# A nanobody on an aminoacyl-tRNA synthetase domain, residue by residue

The target is an aminoacyl-tRNA synthetase class I anticodon-binding domain-containing protein from Pedobacter sp., possibly one domain of it. The structures and binding outcomes here were all computed, not measured, so read every effect as a prediction.

Target sequence: MEELISSFSVDRISKAGAKFDFEKAKWYNHEWIKNSSAESLELTVTNALSEAGIEVKEKAFLLKVIDTVKDRCNLLGDFVAQSAYFFTAPTTFDEAAVKPKWSAEKSDFFKVFASQITESATATELEEAFKALATEKSIKPGEVMLPLRVMLVGGKFGPGVFDIAVLLGATETKHRIENAVNVFNG

Starting nanobody, numbered sequentially along the chain: QVQLVESGGGLAKPGGSLRLSCVATGTISKDNDGGWYRQAPGKDRELVAEIDSDGDTNYADSVKGRFTISRDDAKNAVYLQMSDLKSEDTAVYYCNIKDYKFAVSEADVPDYWGQGTRVTVSS

Predicted structure:
């Protein structure tokens, strides 16, 4: 009786301990990445991106990308998936997340928004303009936030979507929106 | 370690109201989707309502217009206001939170579940 109870308890503790060790190691590594400068991570991230077929052309841009995504990385390898969309526009989209609520009204909304983007907007200014336009067109802002993220990233992931837009710049953001609108309409 | 604590279940009469609460303890990012699921005896667990981090909601057809999901990020809470309750709403209700902060694919999303709170609607 006591042996059976002990055996069960030891087995459960061992499995929990192994999971805890992995989670704790991820936490320490995340803390190390978060507290590292973008400059100190630059070579490692450049190499990881290169191995994934992504060429970094401008070091200054890469440093900004690293600062933007490093809080979302548990391992150095996570930088590839967390940053690839800054360097290559998505060619596939999570259409299942977008299409159930997609409409001509939203298509028109995004076309207007894309025409309004300026290079000088801050992330806060861009977000305010986006939400104001949605309200003007009687669209709940939350119903257009997910499509915007999918347009820029290809999926539901990533840092703040307006931070992404500012880093990409007005021209690239506009192109991604226009391309994604065509995909979601077809 | 994340734990979801549900409350607010109980016995109600047809036409009545209940408010379910789900409070998360531990570290959850703002980039989460909250949801309520239910499981009636002998049935599969089914989606009742969900709300993403931008406040966009989805409802099962059977509860549209009667139930309202909401969230309070400051309290790490997800709520389900249930009105005009019917006997077919009798089930165990489960809170679900999916945290997208570190995820780069759906398979990587941490998926947290509460223990459930029972709702019984009977005459």
């Amino acid at each position: 009786m006591e042996e059976l109870i002990s055996s069960f308890s030891v087995d459960r503790i061992s499995k929990a301990g192994a999971k805890f060790d992995f989670e704790k190691a991820k936490w320490y590594n995340h803390e190390w990445i978060k507290n590292s400068s973008a400059e100190s991570l630059e070579l490692t991230v450049t190499n990881a991106l290169s191995e994934a077929g992504i060429e970094v052309k401008e070091k200054a841009f890469l440093l900004k990308v690293i600062d933007t995504v490093k809080d979302r990385c548990n391992l150095l390898g996570d930088f590839v998936a967390q940053s690839a969309y800054f360097f290559t526009a998505p060619t596939t989209f999570d259409e299942a997340a977008v299409k159930p609520k997609w409409s001509a009204e939203k298509s028109d909304f995004f076309k207007v928004f894309a025409s309004q983007i300026t290079e000088s907007a801050t992330a806060t200014e861009l977000e305010e303009a986006f939400k104001a336009l949605a309200t003007e067109k009687s669209i709940k802002p939350g119903e257009v936030m997910l499509p915007l993220r999918v347009m820029l990233v290809g999926g539901k992931f990533g840092p703040g979507v307006f931070d992404i837009a500012v880093l990409l710049g007005a021209t690239e953001t506009k192109h991604r929106i226009e391309n994604a609108v065509n995909v979601f309409n077809g | 370690q994340v734990q979801l604590v549900e409350s607010g279940g109980g016995l109600a009469k047809p036409g009545g109201s209940l408010r379910l609460s789900c409070v998360a303890t531990g570290t959850i990012s703002k980039d989460n989707d909250g949801g309520w699921y239910r499981q009636a005896p002998g049935k599969d667990r089914e989606l009742v309502a969900e709300i993403d981090s931008d406040g966009d909601t989805n409802y099962a057809d059977s509860v549209k217009g009667r139930f309202t999901i909401s969230r309070d990020d400051a309290k790490n809470a997800v709520y389900l206001q249930m009105s005009d309750l019917k006997s077919e709403d009798t089930a165990v209700y489960y809170c679900n939170i999916k945290d997208y902060k570190f995820a780069v694919s759906e398979a990587d999303v941490p998926d947290y579940w509460g223990q459930g709170t029972r709702v019984t609607v009977s005459s």

## CDR3 beside the target's D71 and R72

With K101D, in the nanobody's CDR3, the binder is expected to bind far less tightly than the starting design, which was the first running best. The binder's K101 lay against the target's D71 and formed a salt bridge with it, while its backbone hydrogen-bonded to the target's R72. Aspartate puts a negative charge where D71 already has one, so repulsion is a likely cause, and the modelled contact could no longer be placed with confidence. The starting design stayed the running best.

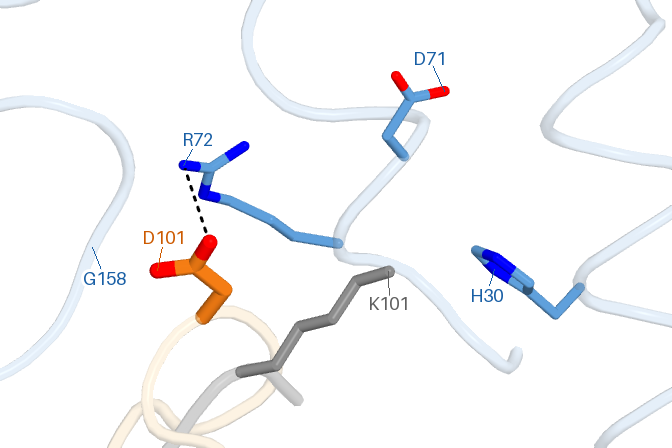
Close-up of K101D near the target's H30, D71, R72 and G158, with the old side chain in gray, the new one in orange and the target's residues in blue. Here and below, any dashes link polar atoms that lie close in one sampled model; the discussion ignores those that don't recur across predictions.

The next variant combined D33E in CDR1, D54F in CDR2 and Y100S in CDR3. Its predicted binding trailed that of the running best, which was kept. D33 had formed a salt bridge with the target's K156, and E33 held no lasting contact. F54 still rested on M145, as D54 had. S100 kept Y100's contact with F157 but lost its packing and hydrogen bond to K156. Elsewhere, the binder's E106 formed a salt bridge with K156, A103 gained a backbone hydrogen bond to R72, and V109 reached F157. The lost K156 contacts may have cost more than the new ones returned, but the three mutations cannot be separated.

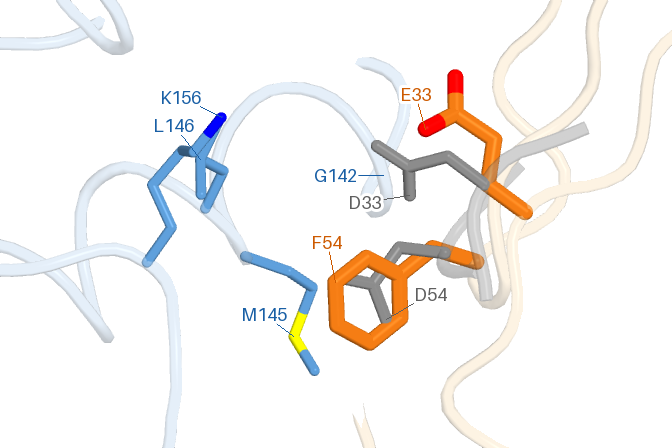
Close-up of D54F and D33E near the target's G142, M145, L146 and K156.

K101S returned to the lysine in CDR3. The K101S mutant should bind the target far less avidly than the running best, by the same predictions, so it was not carried forward. Serine is short and uncharged, so it cannot replace lysine's salt bridge with D71, and again the contact had no reliable modelled position. With both aspartate and serine doing badly here, the positive charge itself seems to matter.

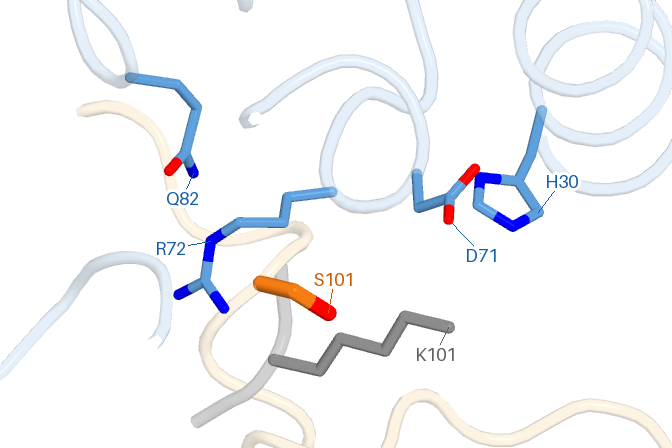
Close-up of K101S near the target's H30, D71, R72 and Q82.

## CDR2 and the core of CDR3

The T57S variant, changed in CDR2, showed essentially unchanged predicted binding to the target, and the running best stayed in place. T57's backbone hydrogen-bonded to the target's own K101, and S57's backbone did the same. Because the side chain does not make that bond, trimming it probably matters little.

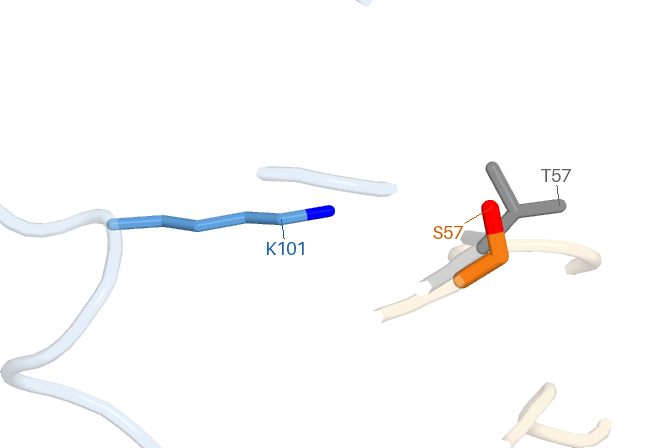
Close-up of T57S near the target's K101.

F102E, V104L and V109I came together in CDR3. With all three, the binder is expected to bind far less tightly, and the running best did not change. F102 had packed against the target's H30, R72, C73 and N74, with a backbone hydrogen bond to Q82. V104 had covered A81 and Q82, and V109 had only grazed F157. None of the replacements was placed confidently. Glutamate lacks the aromatic ring that F102 used for packing, a plausible cost, though the variant cannot show which mutation did the harm.

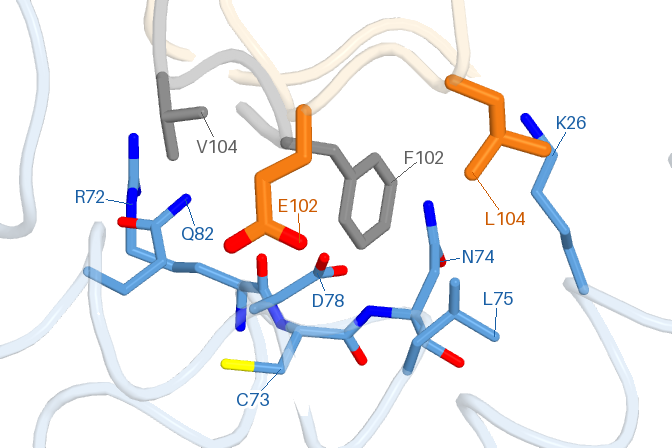
Close-up of V104L and F102E, laid onto the earlier design's pose, near the target's K26, R72, C73, N74, L75, D78 and Q82.

D54G altered CDR2. Predicted binding by the D54G variant trailed that of the running best by a wide margin, so D54 was retained. D54 had rested against the target's M145. Glycine has no side chain with which to make that contact, which may explain the loss, and the modelled position became unreliable.

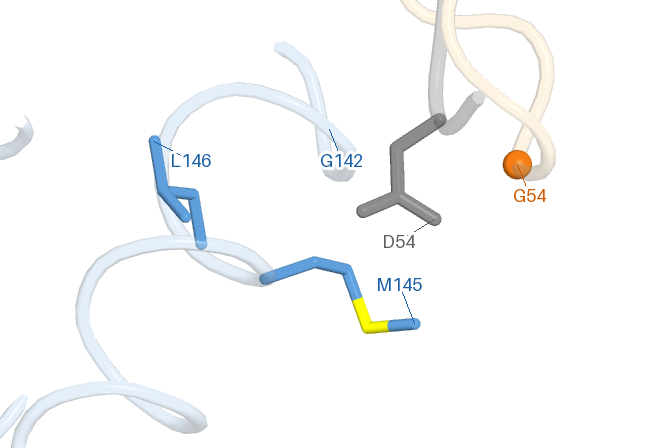
Close-up of D54G near the target's G142, M145 and L146.

T57V revisited the threonine in CDR2. The T57V mutant should bind the target about as the running best does, according to the predictions, and it did not replace it. The backbone hydrogen bond to the target's K101 survived once more. Serine and valine differ in polarity yet gave similar results, which suggests that this side chain had little influence in the starting design.

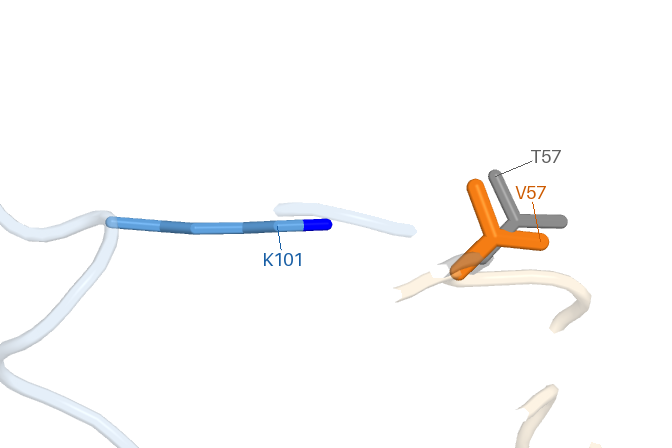
Close-up of T57V near the target's K101.

D54I put a branched, nonpolar side chain into CDR2. The D54I variant showed far weaker predicted binding to the target, and the running best was unchanged. Isoleucine offers more nonpolar surface than aspartate, so the old contact with M145 does not explain the result. The new side chain had no dependable modelled position.

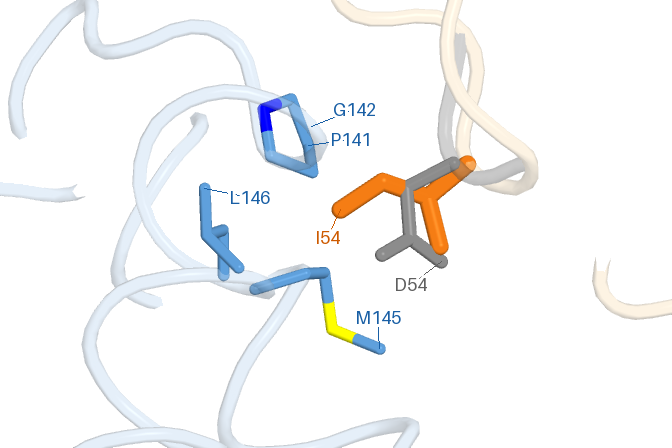
Close-up of D54I, laid onto the earlier design's pose, near the target's P141, G142, M145 and L146.

## The far end of CDR3 and the tip of CDR2

With E106I, late in CDR3, the binder is expected to bind more tightly, and this variant became the running best. E106 had only brushed the target's F157, whereas I106 packed against D94. The binder's K101 also came to rest on R72, and A103 gained a backbone hydrogen bond to Q82. In exchange, Y100 left F157, V104 left Q82, and F102 lost its backbone bond to Q82. Removing a negative charge near the acidic D94 may have helped.

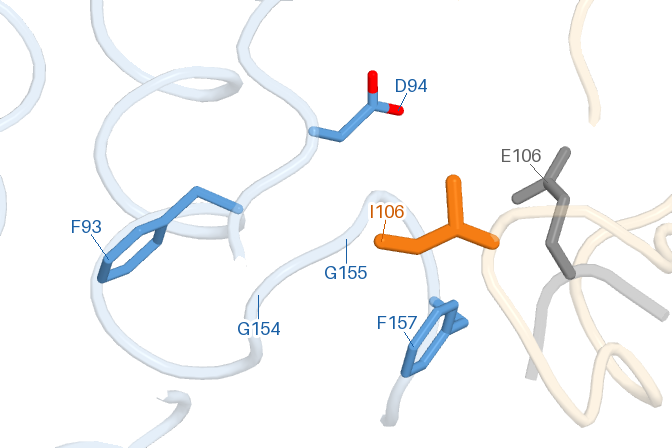
Close-up of E106I, with the old binder laid onto the new pose, near the target's F93, D94, G154, G155 and F157.

D54Y was then made in CDR2, on top of E106I. Predicted binding by the D54Y variant surpassed that of the running best, and the mutation was carried forward. D54 had touched only M145. Y54 packed against G142, M145 and L146 and hydrogen-bonded to the target's R149, while the binder's K101 lost its packing on R72. A large aromatic side chain with a polar hydroxyl can both cover nonpolar surface and hydrogen-bond, which probably suits this spot.

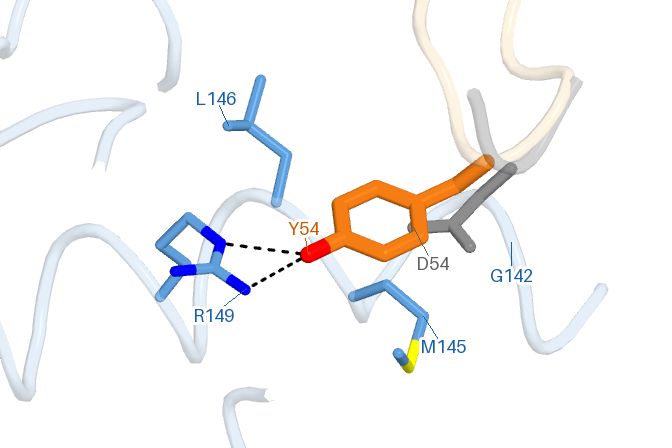
Close-up of D54Y near the target's G142, M145, L146 and R149.

## CDR2 position 56 and its CDR3 neighbours

D56W in CDR2 was joined by Y100A and I106L in CDR3. The triple mutant should bind the target far less avidly than the running best, the predictions say, and it was dropped. D56 had formed a salt bridge with the target's K101 while lying against E143, a residue of like charge. Y100 had packed against K156, and I106 against D94. No replacement was placed with confidence. Tryptophan cannot keep the salt bridge, but the share owed to each mutation is unknown.

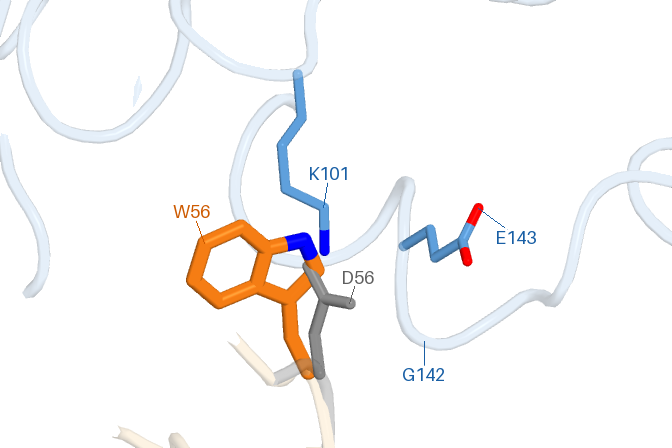
Close-up of D56W, laid onto the earlier design's pose, near the target's K101, G142 and E143.

D56Y was next made alone. The D56Y variant showed reduced predicted binding to the target, so D56 remained. Y56's side chain hydrogen-bonded to the backbone of the target's A97 and packed against K101, E143 and L146. Those contacts look generous, and they do not clearly explain the drop, though the lost salt bridge with K101 may have contributed.

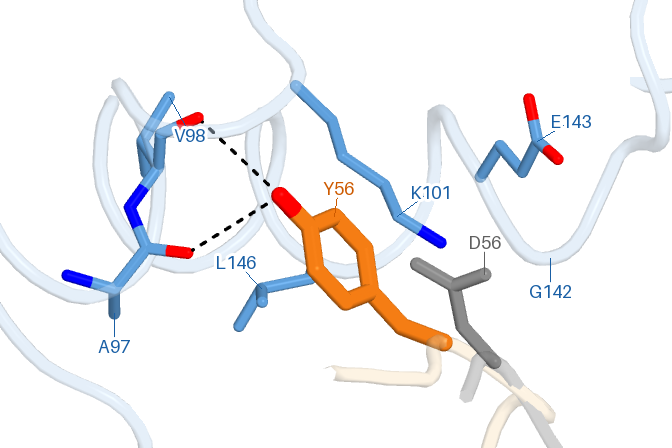
Close-up of D56Y near the target's A97, V98, K101, G142, E143 and L146.

Y54N and D56I in CDR2 were combined with S105K in CDR3. With these mutations, the binder is expected to bind far less tightly, and the running best held. N54 merely skimmed G142, M145 and L146 and lost the hydrogen bond to R149. I56 packed against K101, G142 and E143 but gave up the salt bridge. K105, like S105, had only marginal contact with F157. In CDR3, Y100 regained F157, V104 regained Q82, and F102 regained its backbone bond to Q82, while I106 left D94 and A103 lost its backbone bond to Q82. Asparagine's smaller, non-aromatic side chain may be part of the problem, but the mutations were not tested separately.

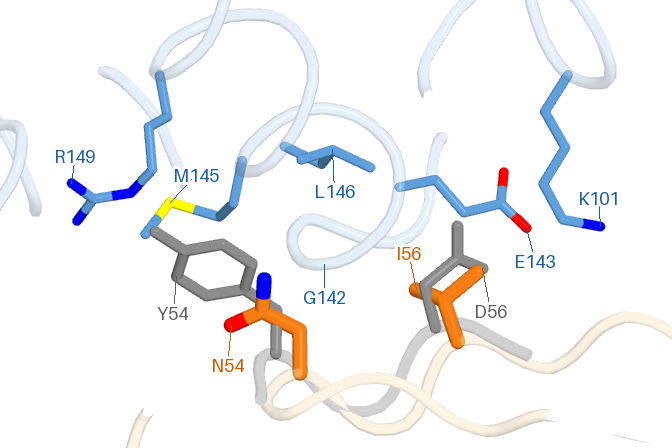
Close-up of D56I and Y54N near the target's K101, G142, E143, M145, L146 and R149.

D56Y appeared again, this time with Y100T and I106Y in CDR3. Predicted binding by this variant surpassed that of the running best, and all three mutations were carried forward. Y56 again hydrogen-bonded to the backbone of A97 and packed against K101, E143 and L146, now adding P147. Y106 hydrogen-bonded to D94 and packed against K156 and F157, while T100 exchanged Y100's contact with K156 for one with F157. Y54 also packed against R149, T57 hydrogen-bonded to E143, and F102 regained its backbone bond to Q82 as A103 lost its own. Since D56Y alone had done worse, its value seems to depend on its CDR3 partners, though which partner matters is unresolved.

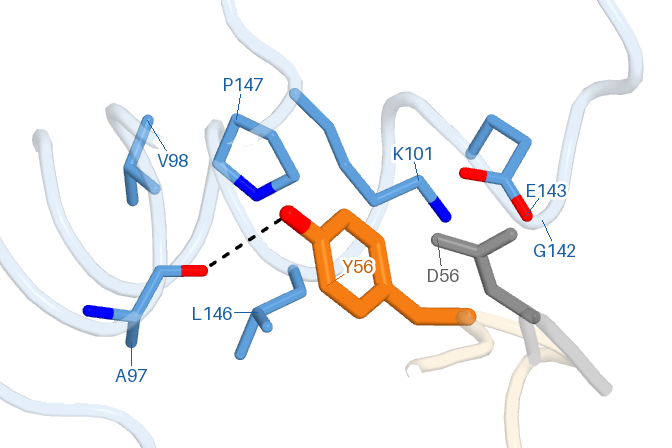
Close-up of D56Y near the target's A97, V98, K101, G142, E143, L146 and P147.

D33N in CDR1 was combined with Y54F and Y56V in CDR2. The triple mutant should bind the target far less avidly than the running best, again as a prediction, and the running best stayed. N33 lacks the charge for D33's salt bridge with K156, F54 lacks the hydroxyl for Y54's hydrogen bond to R149, and V56 lacks Y56's ring and hydroxyl. Any of these losses could have contributed. None of the three new side chains was placed confidently.

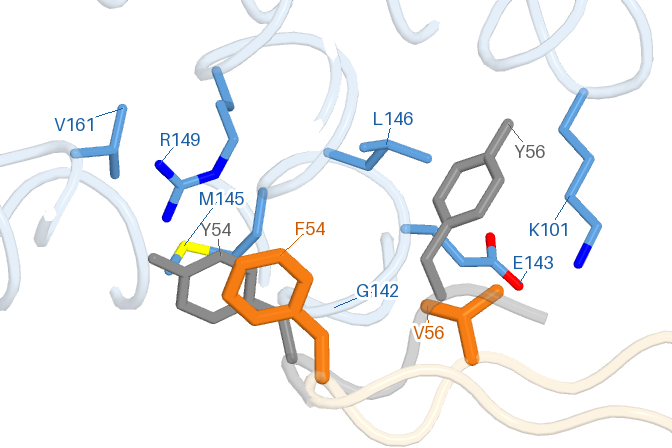
Close-up of Y56V and Y54F near the target's K101, G142, E143, M145, L146, R149 and V161.

Y56D restored the original aspartate in CDR2. The Y56D variant showed reduced predicted binding to the target, and Y56 was kept. The salt bridge with the target's K101 returned, but so did the nearby like charge of E143. Contacts with A97, L146 and P147 disappeared, as did Y54's packing on R149 and T57's hydrogen bond to E143. The smaller, charged side chain probably gave up more than its salt bridge repaid.

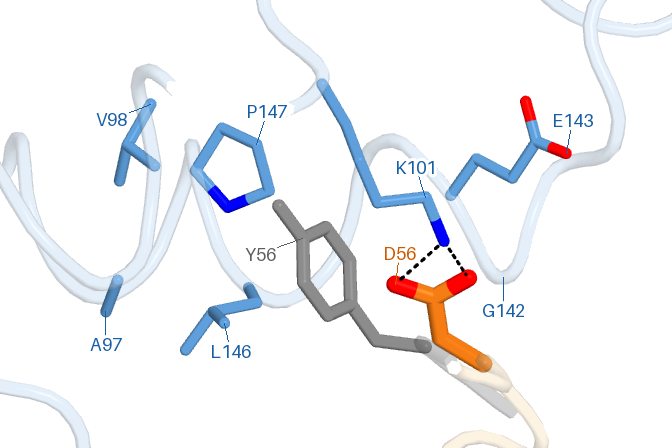
Close-up of Y56D near the target's A97, V98, K101, G142, E143, L146 and P147.

With Y56S at the same position, the binder is expected to bind less tightly, and the running best was retained. S56 hydrogen-bonded to the target's K101 and E143 but made none of tyrosine's packing contacts. Y54 gained G142 yet lost its packing on R149, and T57 again lost its bond to E143. Serine's small size is the likely weakness.

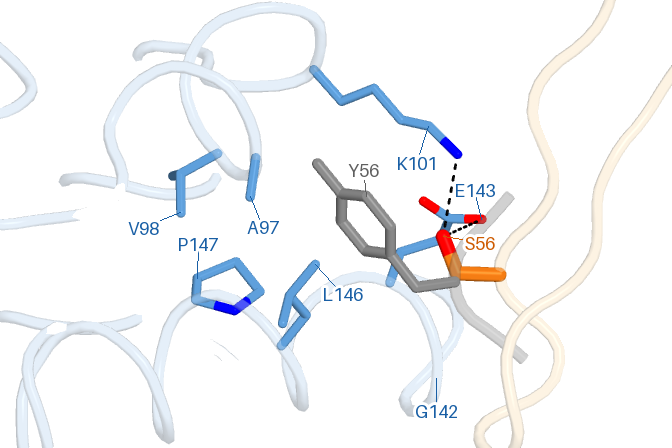
Close-up of Y56S near the target's A97, V98, K101, G142, E143, L146 and P147.

G55H and N58Y in CDR2 were paired with A103M in CDR3. Predicted binding by this variant trailed that of the running best by a wide margin, and none of the three was kept. H55 and Y58 added no firm contact. M103 still packed against F157, but the backbone hydrogen bond from position 103 to R72 was gone. Y54's packing on R149, T57's bond to E143 and T100's contact with F157 also vanished. Larger side chains may have disturbed the fit, but the cause cannot be assigned to one of them.

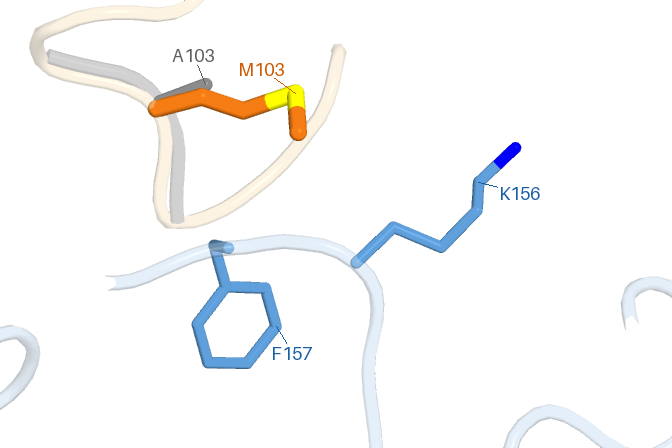
Close-up of A103M near the target's K156 and F157.

## The final design

The last running best is therefore the overall best. It differs from the starting design by D54Y, D56Y, Y100T and E106Y, and is predicted to bind far more tightly.

Final nanobody: QVQLVESGGGLAKPGGSLRLSCVATGTISKDNDGGWYRQAPGKDRELVAEIDSYGYTNYADSVKGRFTISRDDAKNAVYLQMSDLKSEDTAVYYCNIKDTKFAVSYADVPDYWGQGTRVTVSS

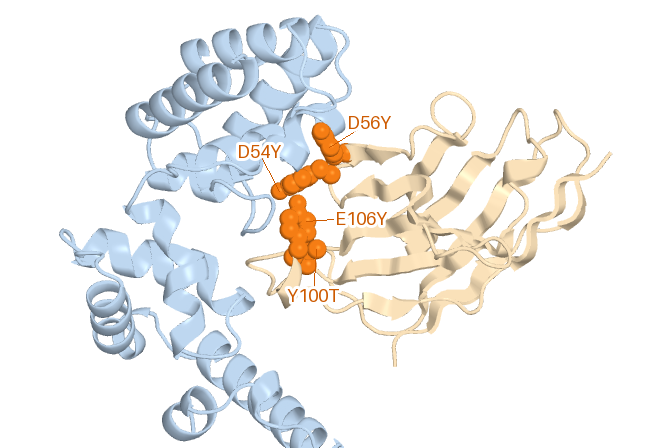
The whole final complex, with the target in pale blue, the binder in pale orange and the side chains that differ from the start as orange spheres.

## What this target wants from a binder

The predictions favor a positive charge at binder position 101, facing the target's D71; both aspartate and serine there were heavily penalized. At 54, they favor tyrosine, which can cover M145 and hydrogen-bond to R149. Glycine and isoleucine did badly there, while phenylalanine and asparagine were seen only in mixed variants.

Position 56 depends on context. Aspartate was better than tyrosine while I106 and Y100 were present, but with Y106 and T100 in place, tyrosine was better than aspartate or serine. At 106, isoleucine improved on glutamate, and tyrosine later belonged to a successful trio, so a side chain that packs near D94 without a negative charge looks suitable.

The evidence is softer elsewhere. An acid at 33, facing K156, an aromatic at 102 and a small side chain at 103 all fit the results, but their replacements were tested only in combination. Position 57 tolerated serine and valine in the starting design, before its side chain bonded to E143. What to avoid, on these predictions, is losing the charge at 101, shrinking the side chain at 54, or judging 56 apart from its CDR3 neighbours.